The target is a WXG100 family type VII secretion target from Lentzea albidocapillata.

Target sequence: MVSLGEVGQRLREVLLKAEQLINALRQAESLAKDACELLGPAGRGSRHEDDYSAVLRHWNDAHVGVGDLVTQAQQVSERIADI

Starting binder sequence: MSLRERREEFREVYERTREAVRRDSEASSRVLRALAKFFESQYNVGEPLFEFLEKIREAAEEIGDEELRRLYEELAKEAERNIDALAGSFRAYQ

This is the structural model for those sequences.
Amino acid sequence: MVSLGEVGQRLREVLLKAEQLINALRQAESLAKDACELLGPAGRGSRHEDDYSAVLRHWNDAHVGVGDLVTQAQQVSERIADI
Amino acid sequence: MSLRERREEFREVYERTREAVRRDSEASSRVLRALAKFFESQYNVGEPLFEFLEKIREAAEEIGDEELRRLYEELAKEAERNIDALAGSFRAYQ
């Protein structure tokens, strides 16, 4: 059985990690936008051209999930505030 | 596959990709440098995500909170989808 102090400490650790995750997600989104602007739709004519296109496709798929992850992290933070 | 095994695989795939990008970036290209930052930012999402999941699970178990446990399970499923997509971008570069 944990004490009230131990519960408080665990909850603070969760909130810290939520903040770190949200910050990382926002930065990743900004850098993905930068990469998309540099790569553009036209190929570059190198052995890496197809690799770059594949990377952007995978990032576009993952980008759809970023907003969901932020929302879910916020829901965890809200639950913790109610405990 | 366990969360620990997914975390280890995610790191290994990233490290191989980071090394490949580093070798290419010696050609002093703006595109390659932007791509290196992009891959690093994807890894920097994964580690906080795995740590966040671990801390939620630990808190839910120690406190015994059913709703926190449910939120953990929902987040873990969404995280698996997003981590698989991110790892796919690492592998596509390789």
């Amino acid at each position: 059985m944990v004490s009230l102090g131990e519960v408080g400490q665990r909850l603070r650790e969760v909130l810290l990690k939520a903040e770190q995750l949200i910050n990382a997600l926002r930065q990743a989104e900004s850098l993905a936008k930068d990469a998309c602007e540099l790569l553009g739709p036209a190929g570059r004519g190198s052995r890496h051209e197809d690799d770059y296109s594949a990377v952007l496709r995978h990032w576009n798929d993952a980008h759809v999930g970023v907003g969901d992850l932020v929302t879910q992290a916020q829901q965890v933070s809200e639950r913790i505030a109610d405990i | 596959m366990s969360l620990r095994e997914r975390r280890e695989e995610f790191r290994e795939v990233y490290e191989r990709t980071r090394e490949a990008v580093r070798r290419d970036s010696e050609a002093s290209s703006r595109v390659l440098r932007a791509l290196a930052k992009f891959f690093e930012s994807q890894y920097n999402v994964g580690e906080p995500l795995f740590e966040f999941l671990e801390k939620i699970r630990e808190a839910a178990e120690e406190i015994g909170d059913e709703e926190l446990r449910r939120l953990y399970e929902e987040l873990a499923k969404e995280a698996e989808r997003n981590i698989d997509a991110l790892a796919g971008s690492f592998r596509a570069y390789q």

Every structure and every effect on binding described here is a computed prediction, and none has been measured.

## Candidate 1

The binder receives two mutations, V to M at position 45 in helix 2 and A to I at position 85 in helix 3. V45 rests against target A24 and L25, and A85 against target A62.

The modelled interface deteriorates sharply, and the starting design remains the parent sequence. The variant cannot be placed reliably on the target. Larger side chains may crowd these sites, though either mutation could be responsible.

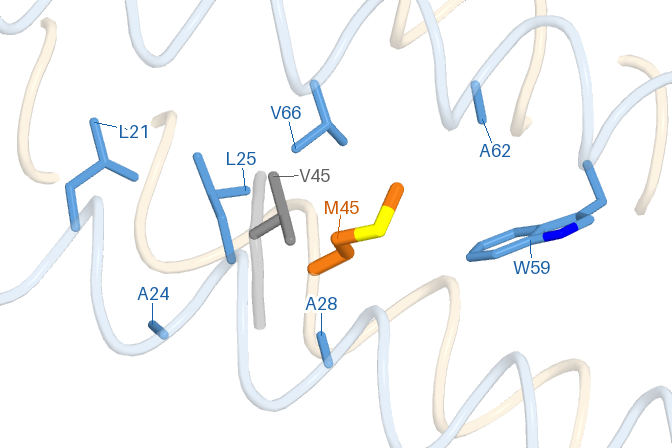
V to M at position 45 near target A24, L25 and W59, with the old side chain gray, the new one orange and target residues blue. Here and below, any dashes link polar atoms that lie close in one sampled model; the description keeps to bonds found in a majority of the models.

## Candidate 2

Q to E at position 42 in helix 2 accompanies A to R at position 92 in helix 3. Q42 lies against target W59, and A92 against target A54.

This pair is expected to reduce affinity and is dropped. Neither new residue holds a consistent contact, and binder F39 loses target V55. Charged side chains may be poor partners for these nonpolar spots.

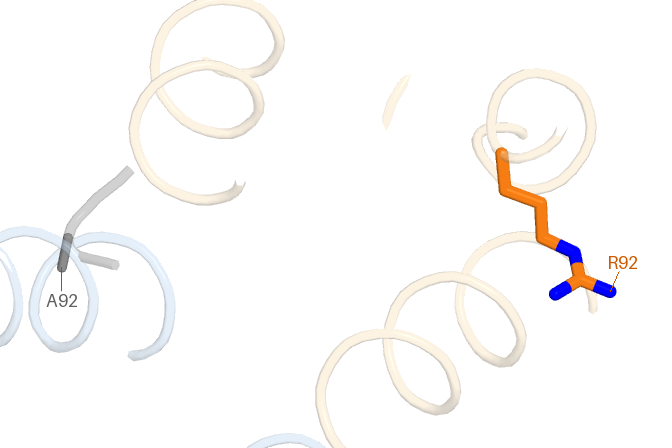
A to R at position 92, with the old binder overlaid on the new pose and no target residue near enough to draw.

## Candidate 3

The mutations are D to E at position 24 in helix 1 and P to A at position 48 in helix 2. D24 grazes target H48, while P48 contacts target L21.

The modelled interface improves, and this becomes the parent sequence. A48 keeps the contact with target L21, while E24 finds no lasting partner. Proline disrupts helical hydrogen bonding, so alanine plausibly steadies helix 2, although the mutations are not tested separately.

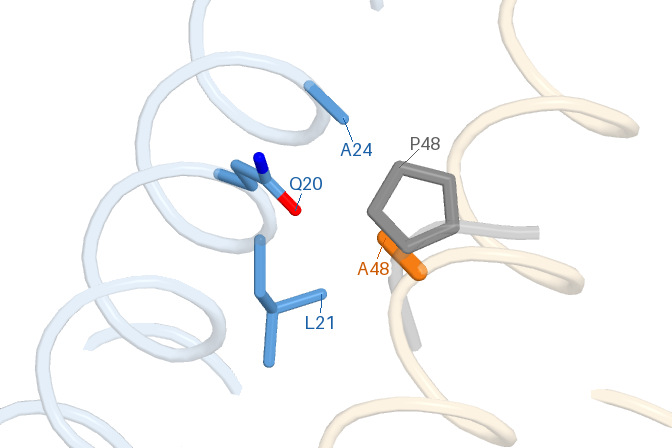
P to A at position 48, beside target Q20, L21 and A24.

## Candidate 4

At the end of helix 2, E to A at position 62 joins I to L at position 63. E62 forms a salt bridge with target R10, and I63 touches target V7 and L11.

Predicted affinity is essentially unchanged, so the parent sequence stays. L63 keeps the same partners, and A62 still touches target R10. Binder E58 takes over the salt bridge, which may offset the loss of E62.

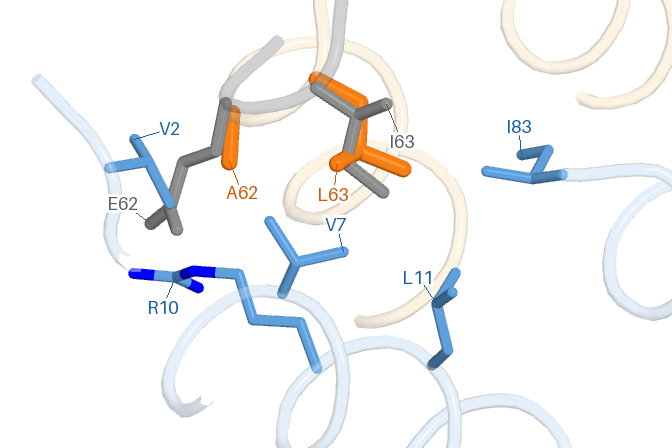
I to L at position 63 and E to A at position 62, near target V7, R10 and L11.

## Candidate 5

This candidate carries R to E at position 30 in helix 2 and E to H at position 74 in helix 3. R30 only brushes target L38, as E74 does target Q72.

The pair is computed to be strongly favorable, and both mutations enter the parent sequence. E30 settles against target L38, and H74 hydrogen bonds to target Q72. Binder F38 also gains target L31 and L56, though some contacts elsewhere are lost. Firmer contacts on both helices probably explain the gain, but each mutation's share is unknown.

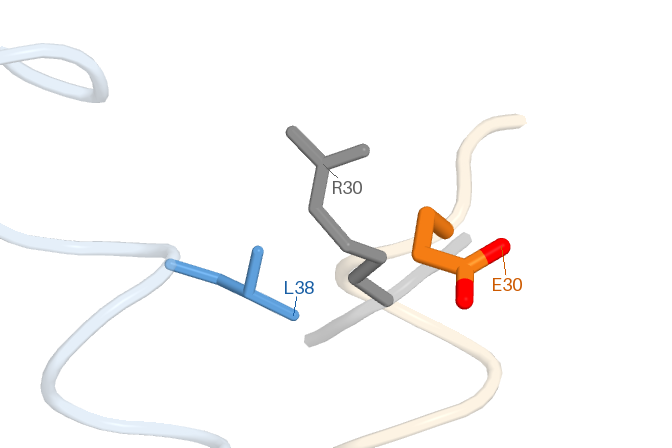
R to E at position 30, next to target L38.

## Candidate 6

R to E at position 33 in helix 2 comes with N to F at position 82 in helix 3. R33 has no stable partner, whereas N82 touches target G65 and V66 and hydrogen bonds to the G65 backbone.

The modelled interface holds level, and neither mutation is kept. E33 remains unengaged, while F82 lies against target A62, V66 and L69. New hydrophobic packing may roughly repay the lost hydrogen bond.

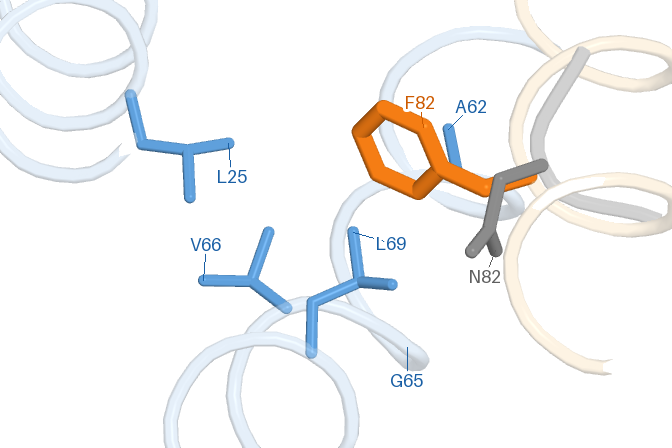
N to F at position 82, among target A62, G65, V66 and L69.

## Candidate 7

Helix 2 takes F to L at position 52 and I to V at position 56. F52 spans target K17, A18, L21, L69 and A73, and I56 touches target V14 and V76.

These mutations are expected to reduce affinity greatly and are discarded. V56 keeps its partners, but L52 reaches only target K17 and A18. Leucine seems too small to bridge the target's helices as the aromatic ring does.

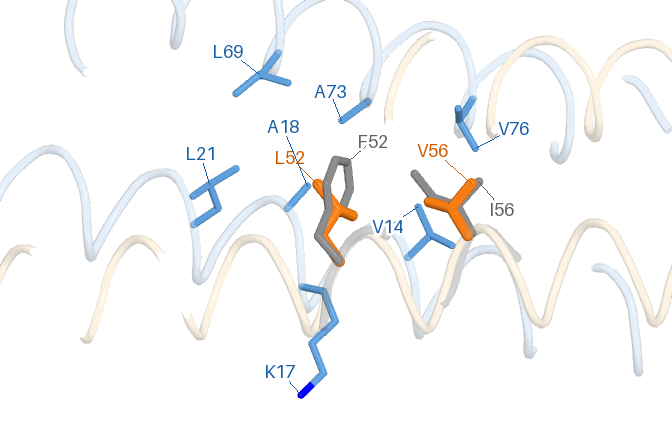
F to L at position 52 and I to V at position 56, facing target V14, K17, L21, L69 and V76.

## Candidate 8

Helix 3 takes L to I at position 68 and A to K at position 79. L68 sits against target V76, R79 and I80, while binder A79 skims target L69.

The modelled interface deteriorates markedly, leaving the parent sequence in place. I68 retains only target I80, and K79 makes no persistent contact. Isoleucine's branching near the backbone may fit poorly, and lysine may be unwelcome beside a hydrophobic surface.

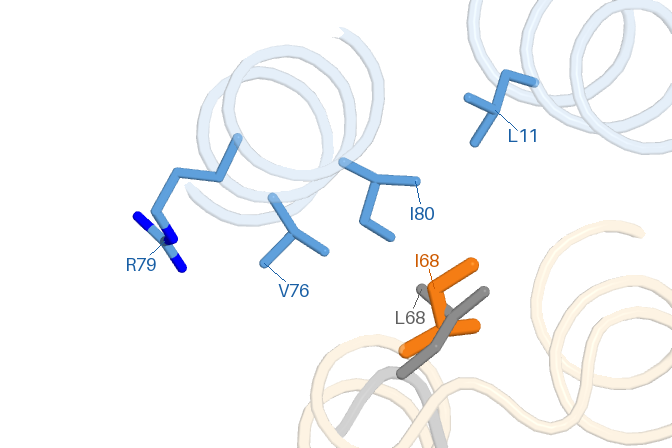
L to I at position 68, near target V76, R79 and I80.

## Candidate 9

F to I at position 52 is paired with E to Q at position 78 in helix 3. F52 occupies the patch around target L21 and L69, and E78 lightly touches target L69 and Q72.

The combination is computed to be highly unfavorable and is set aside. No dependable bound arrangement emerges, so new contacts cannot be read. Loss of the ring is a plausible cause, as in candidate 7, though Q78 may contribute.

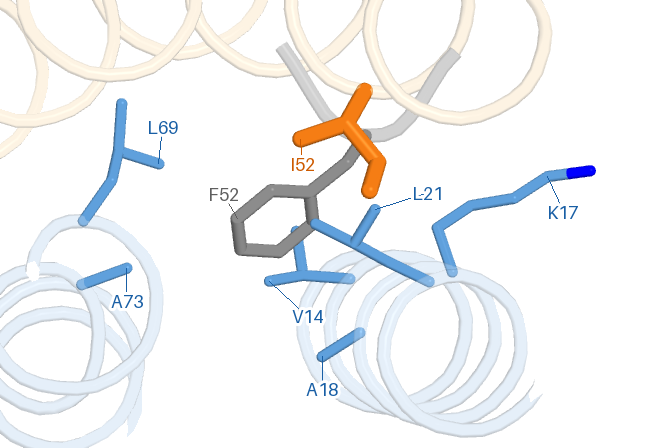
F to I at position 52, with the variant overlaid on the parent's pose near target K17, L21, L69 and A73.

## Candidate 10

Both mutations lie in helix 2: Q to S at position 42 and K to Q at position 55. Q42 contacts target W59, and K55 contacts target K17.

Predicted affinity falls steeply, and the parent sequence stands. S42 hardly reaches target W59, while Q55 hydrogen bonds to target R10 and touches V14 and K17. Since position 55 gains partners, serine's short reach is the likelier problem.

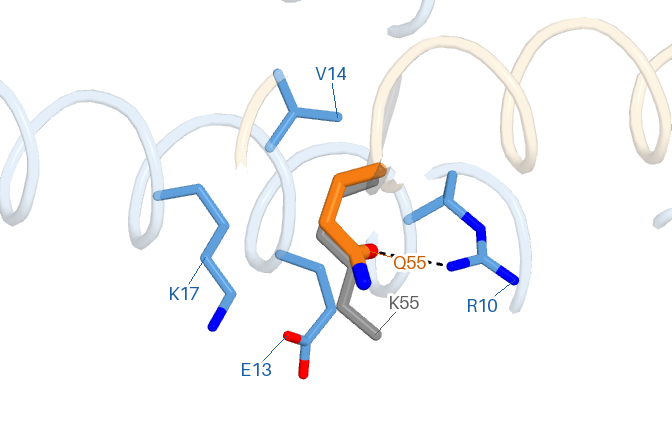
K to Q at position 55, alongside target R10, V14 and K17.

## Candidate 11

K to R at position 55 accompanies D to I at position 65, in the loop between helices 2 and 3. K55 touches target K17, while D65 forms a salt bridge with target R79 and contacts I83.

The computed effect is about neutral, and the pair is not carried forward. R55 adds target V14, and I65 shifts to target I80. Extra nonpolar contact may balance the missing salt bridge.

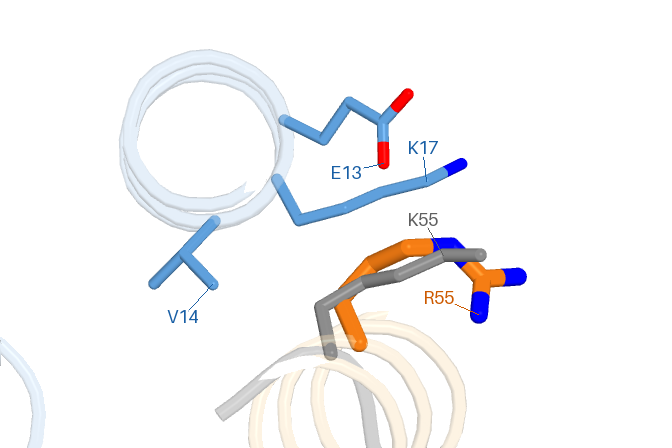
K to R at position 55, near target E13, V14 and K17.

## Candidate 12

Here F to L at position 52 comes with N to Y at position 82. F52 bridges the target's helices around L21 and L69, and N82 meets target G65 and V66.

The modelled interface deteriorates severely, so both are dropped. Y82 spreads over target L25, A62, V66 and L69, but L52 again reaches only target K17 and A18. Candidate 6 tolerates an aromatic residue at position 82, which points to L52 as the probable cause.

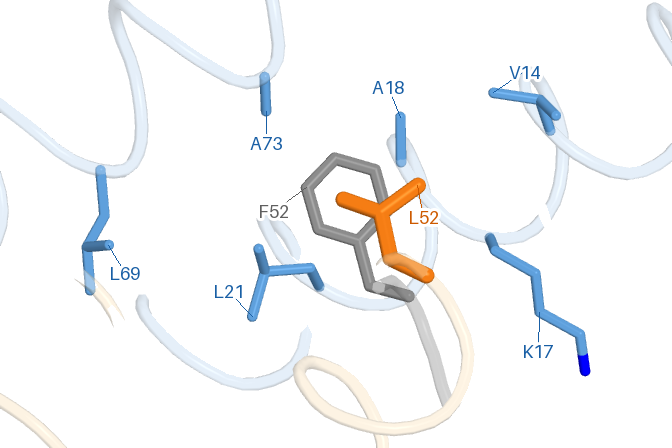
F to L at position 52, opposite target K17, A18, L21, L69 and A73.

## Candidate 13

The mutations are F to L at position 39 in helix 2 and L to Q at position 86 in helix 3. F39 leans on target V55, and L86 on target W59 and A62.

Together they are expected to reduce affinity substantially, and neither is retained. Both positions lose stable contact with the target. A smaller side chain and a more polar one probably leave this hydrophobic patch poorly covered.

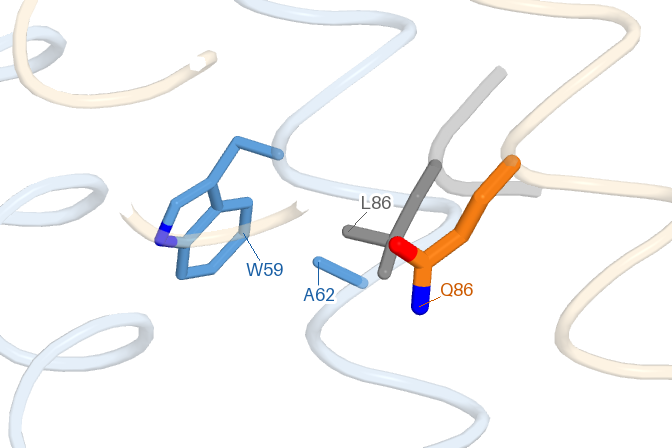
L to Q at position 86, beside target W59 and A62.

## Candidate 14

I to W at position 63 is combined with A to V at position 92, at opposite ends of the interface. I63 contacts target V7, I80 and I83, and A92 contacts target A54 and V55.

This candidate is computed to be very unfavorable and is not adopted. W63 touches target V7, R10, S77 and I80, and V92 touches target D51 and A54. Binder L49 and F52 both lose target L69, suggesting that bulk at the ends disturbs the middle.

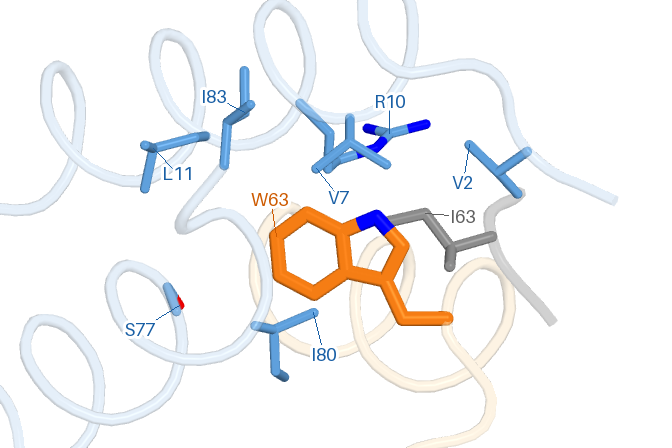
I to W at position 63, among target V7, R10, S77, I80 and I83.

## Candidate 15

Helix 2 receives F to V at position 38 and L to Y at position 49. F38 nestles among target L31, A32, V55, L56 and W59, while L49 meets target L21 and L69.

A large deterioration of the modelled interface follows, and the parent sequence is kept. V38 holds only target L31, whereas Y49 retains its partners and adds target V66. Valine probably cannot fill the space left by the ring, although tyrosine's bulk may also matter.

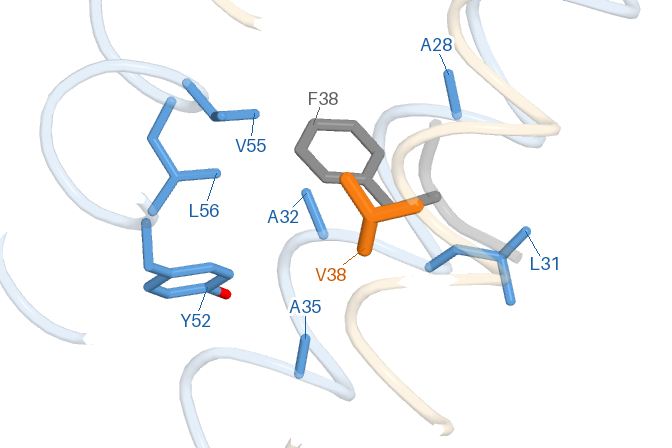
F to V at position 38, facing target L31, A32, V55 and L56.

## Candidate 16

A to S at position 48 joins A to M at position 85. A48 touches target L21, and A85 touches target D61 and A62.

The pair is expected to reduce affinity and is discarded. Both residues keep the same partners, so their own contacts do not explain the result. Binder L49, I56 and I63 lose some packing, perhaps reflecting a shift in fit.

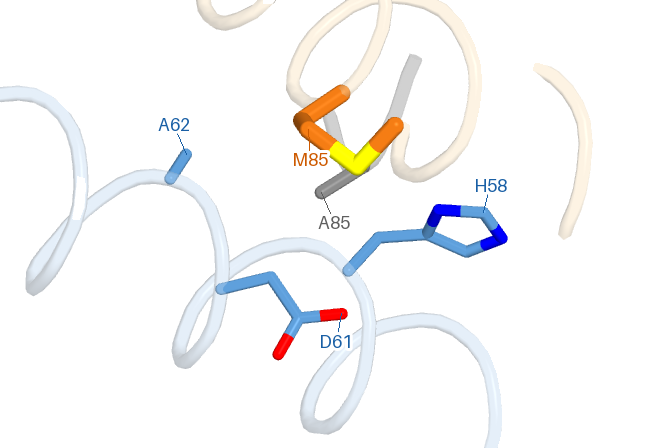
A to M at position 85, near target H58, D61 and A62.

## The resulting design

Candidate 5 is the best overall and is expected to enhance affinity greatly over the start, with a confidently predicted interface. It carries D to E at position 24, R to E at position 30, P to A at position 48 and E to H at position 74.

Final binder sequence: MSLRERREEFREVYERTREAVRRESEASSEVLRALAKFFESQYNVGEALFEFLEKIREAAEEIGDEELRRLYEHLAKEAERNIDALAGSFRAYQ

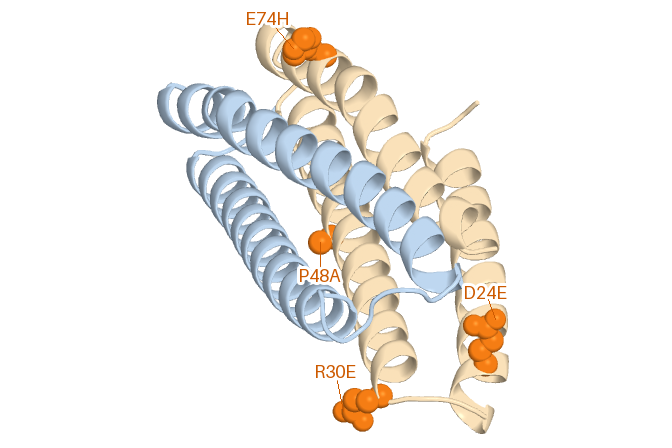
The whole final complex, with the target pale blue, the binder pale orange and side chains that differ from the start as orange spheres.

The predictions favor a binder that lays helices 2 and 3 along the target's hydrophobic face, with aromatic F38 and F52 bridging the target's helices. They also favor binder F39 against target V55, Q42 and L86 against target W59, and L68 against target V76 and I80. Alanine suits binder positions 48, 85 and 92, and a medium aliphatic side chain suits position 63. Among polar residues, the favored combination places E30 on target L38 and H74 in a hydrogen bond with target Q72.

Because the mutations come in pairs, these preferences are inferences. Binder positions 62, 65 and 82 appear able to give up their polar interactions when other contacts compensate. The predictions argue against shrinking the interface phenylalanines, enlarging positions 85 and 92, putting proline in the middle of helix 2, and replacing L86 with a polar residue.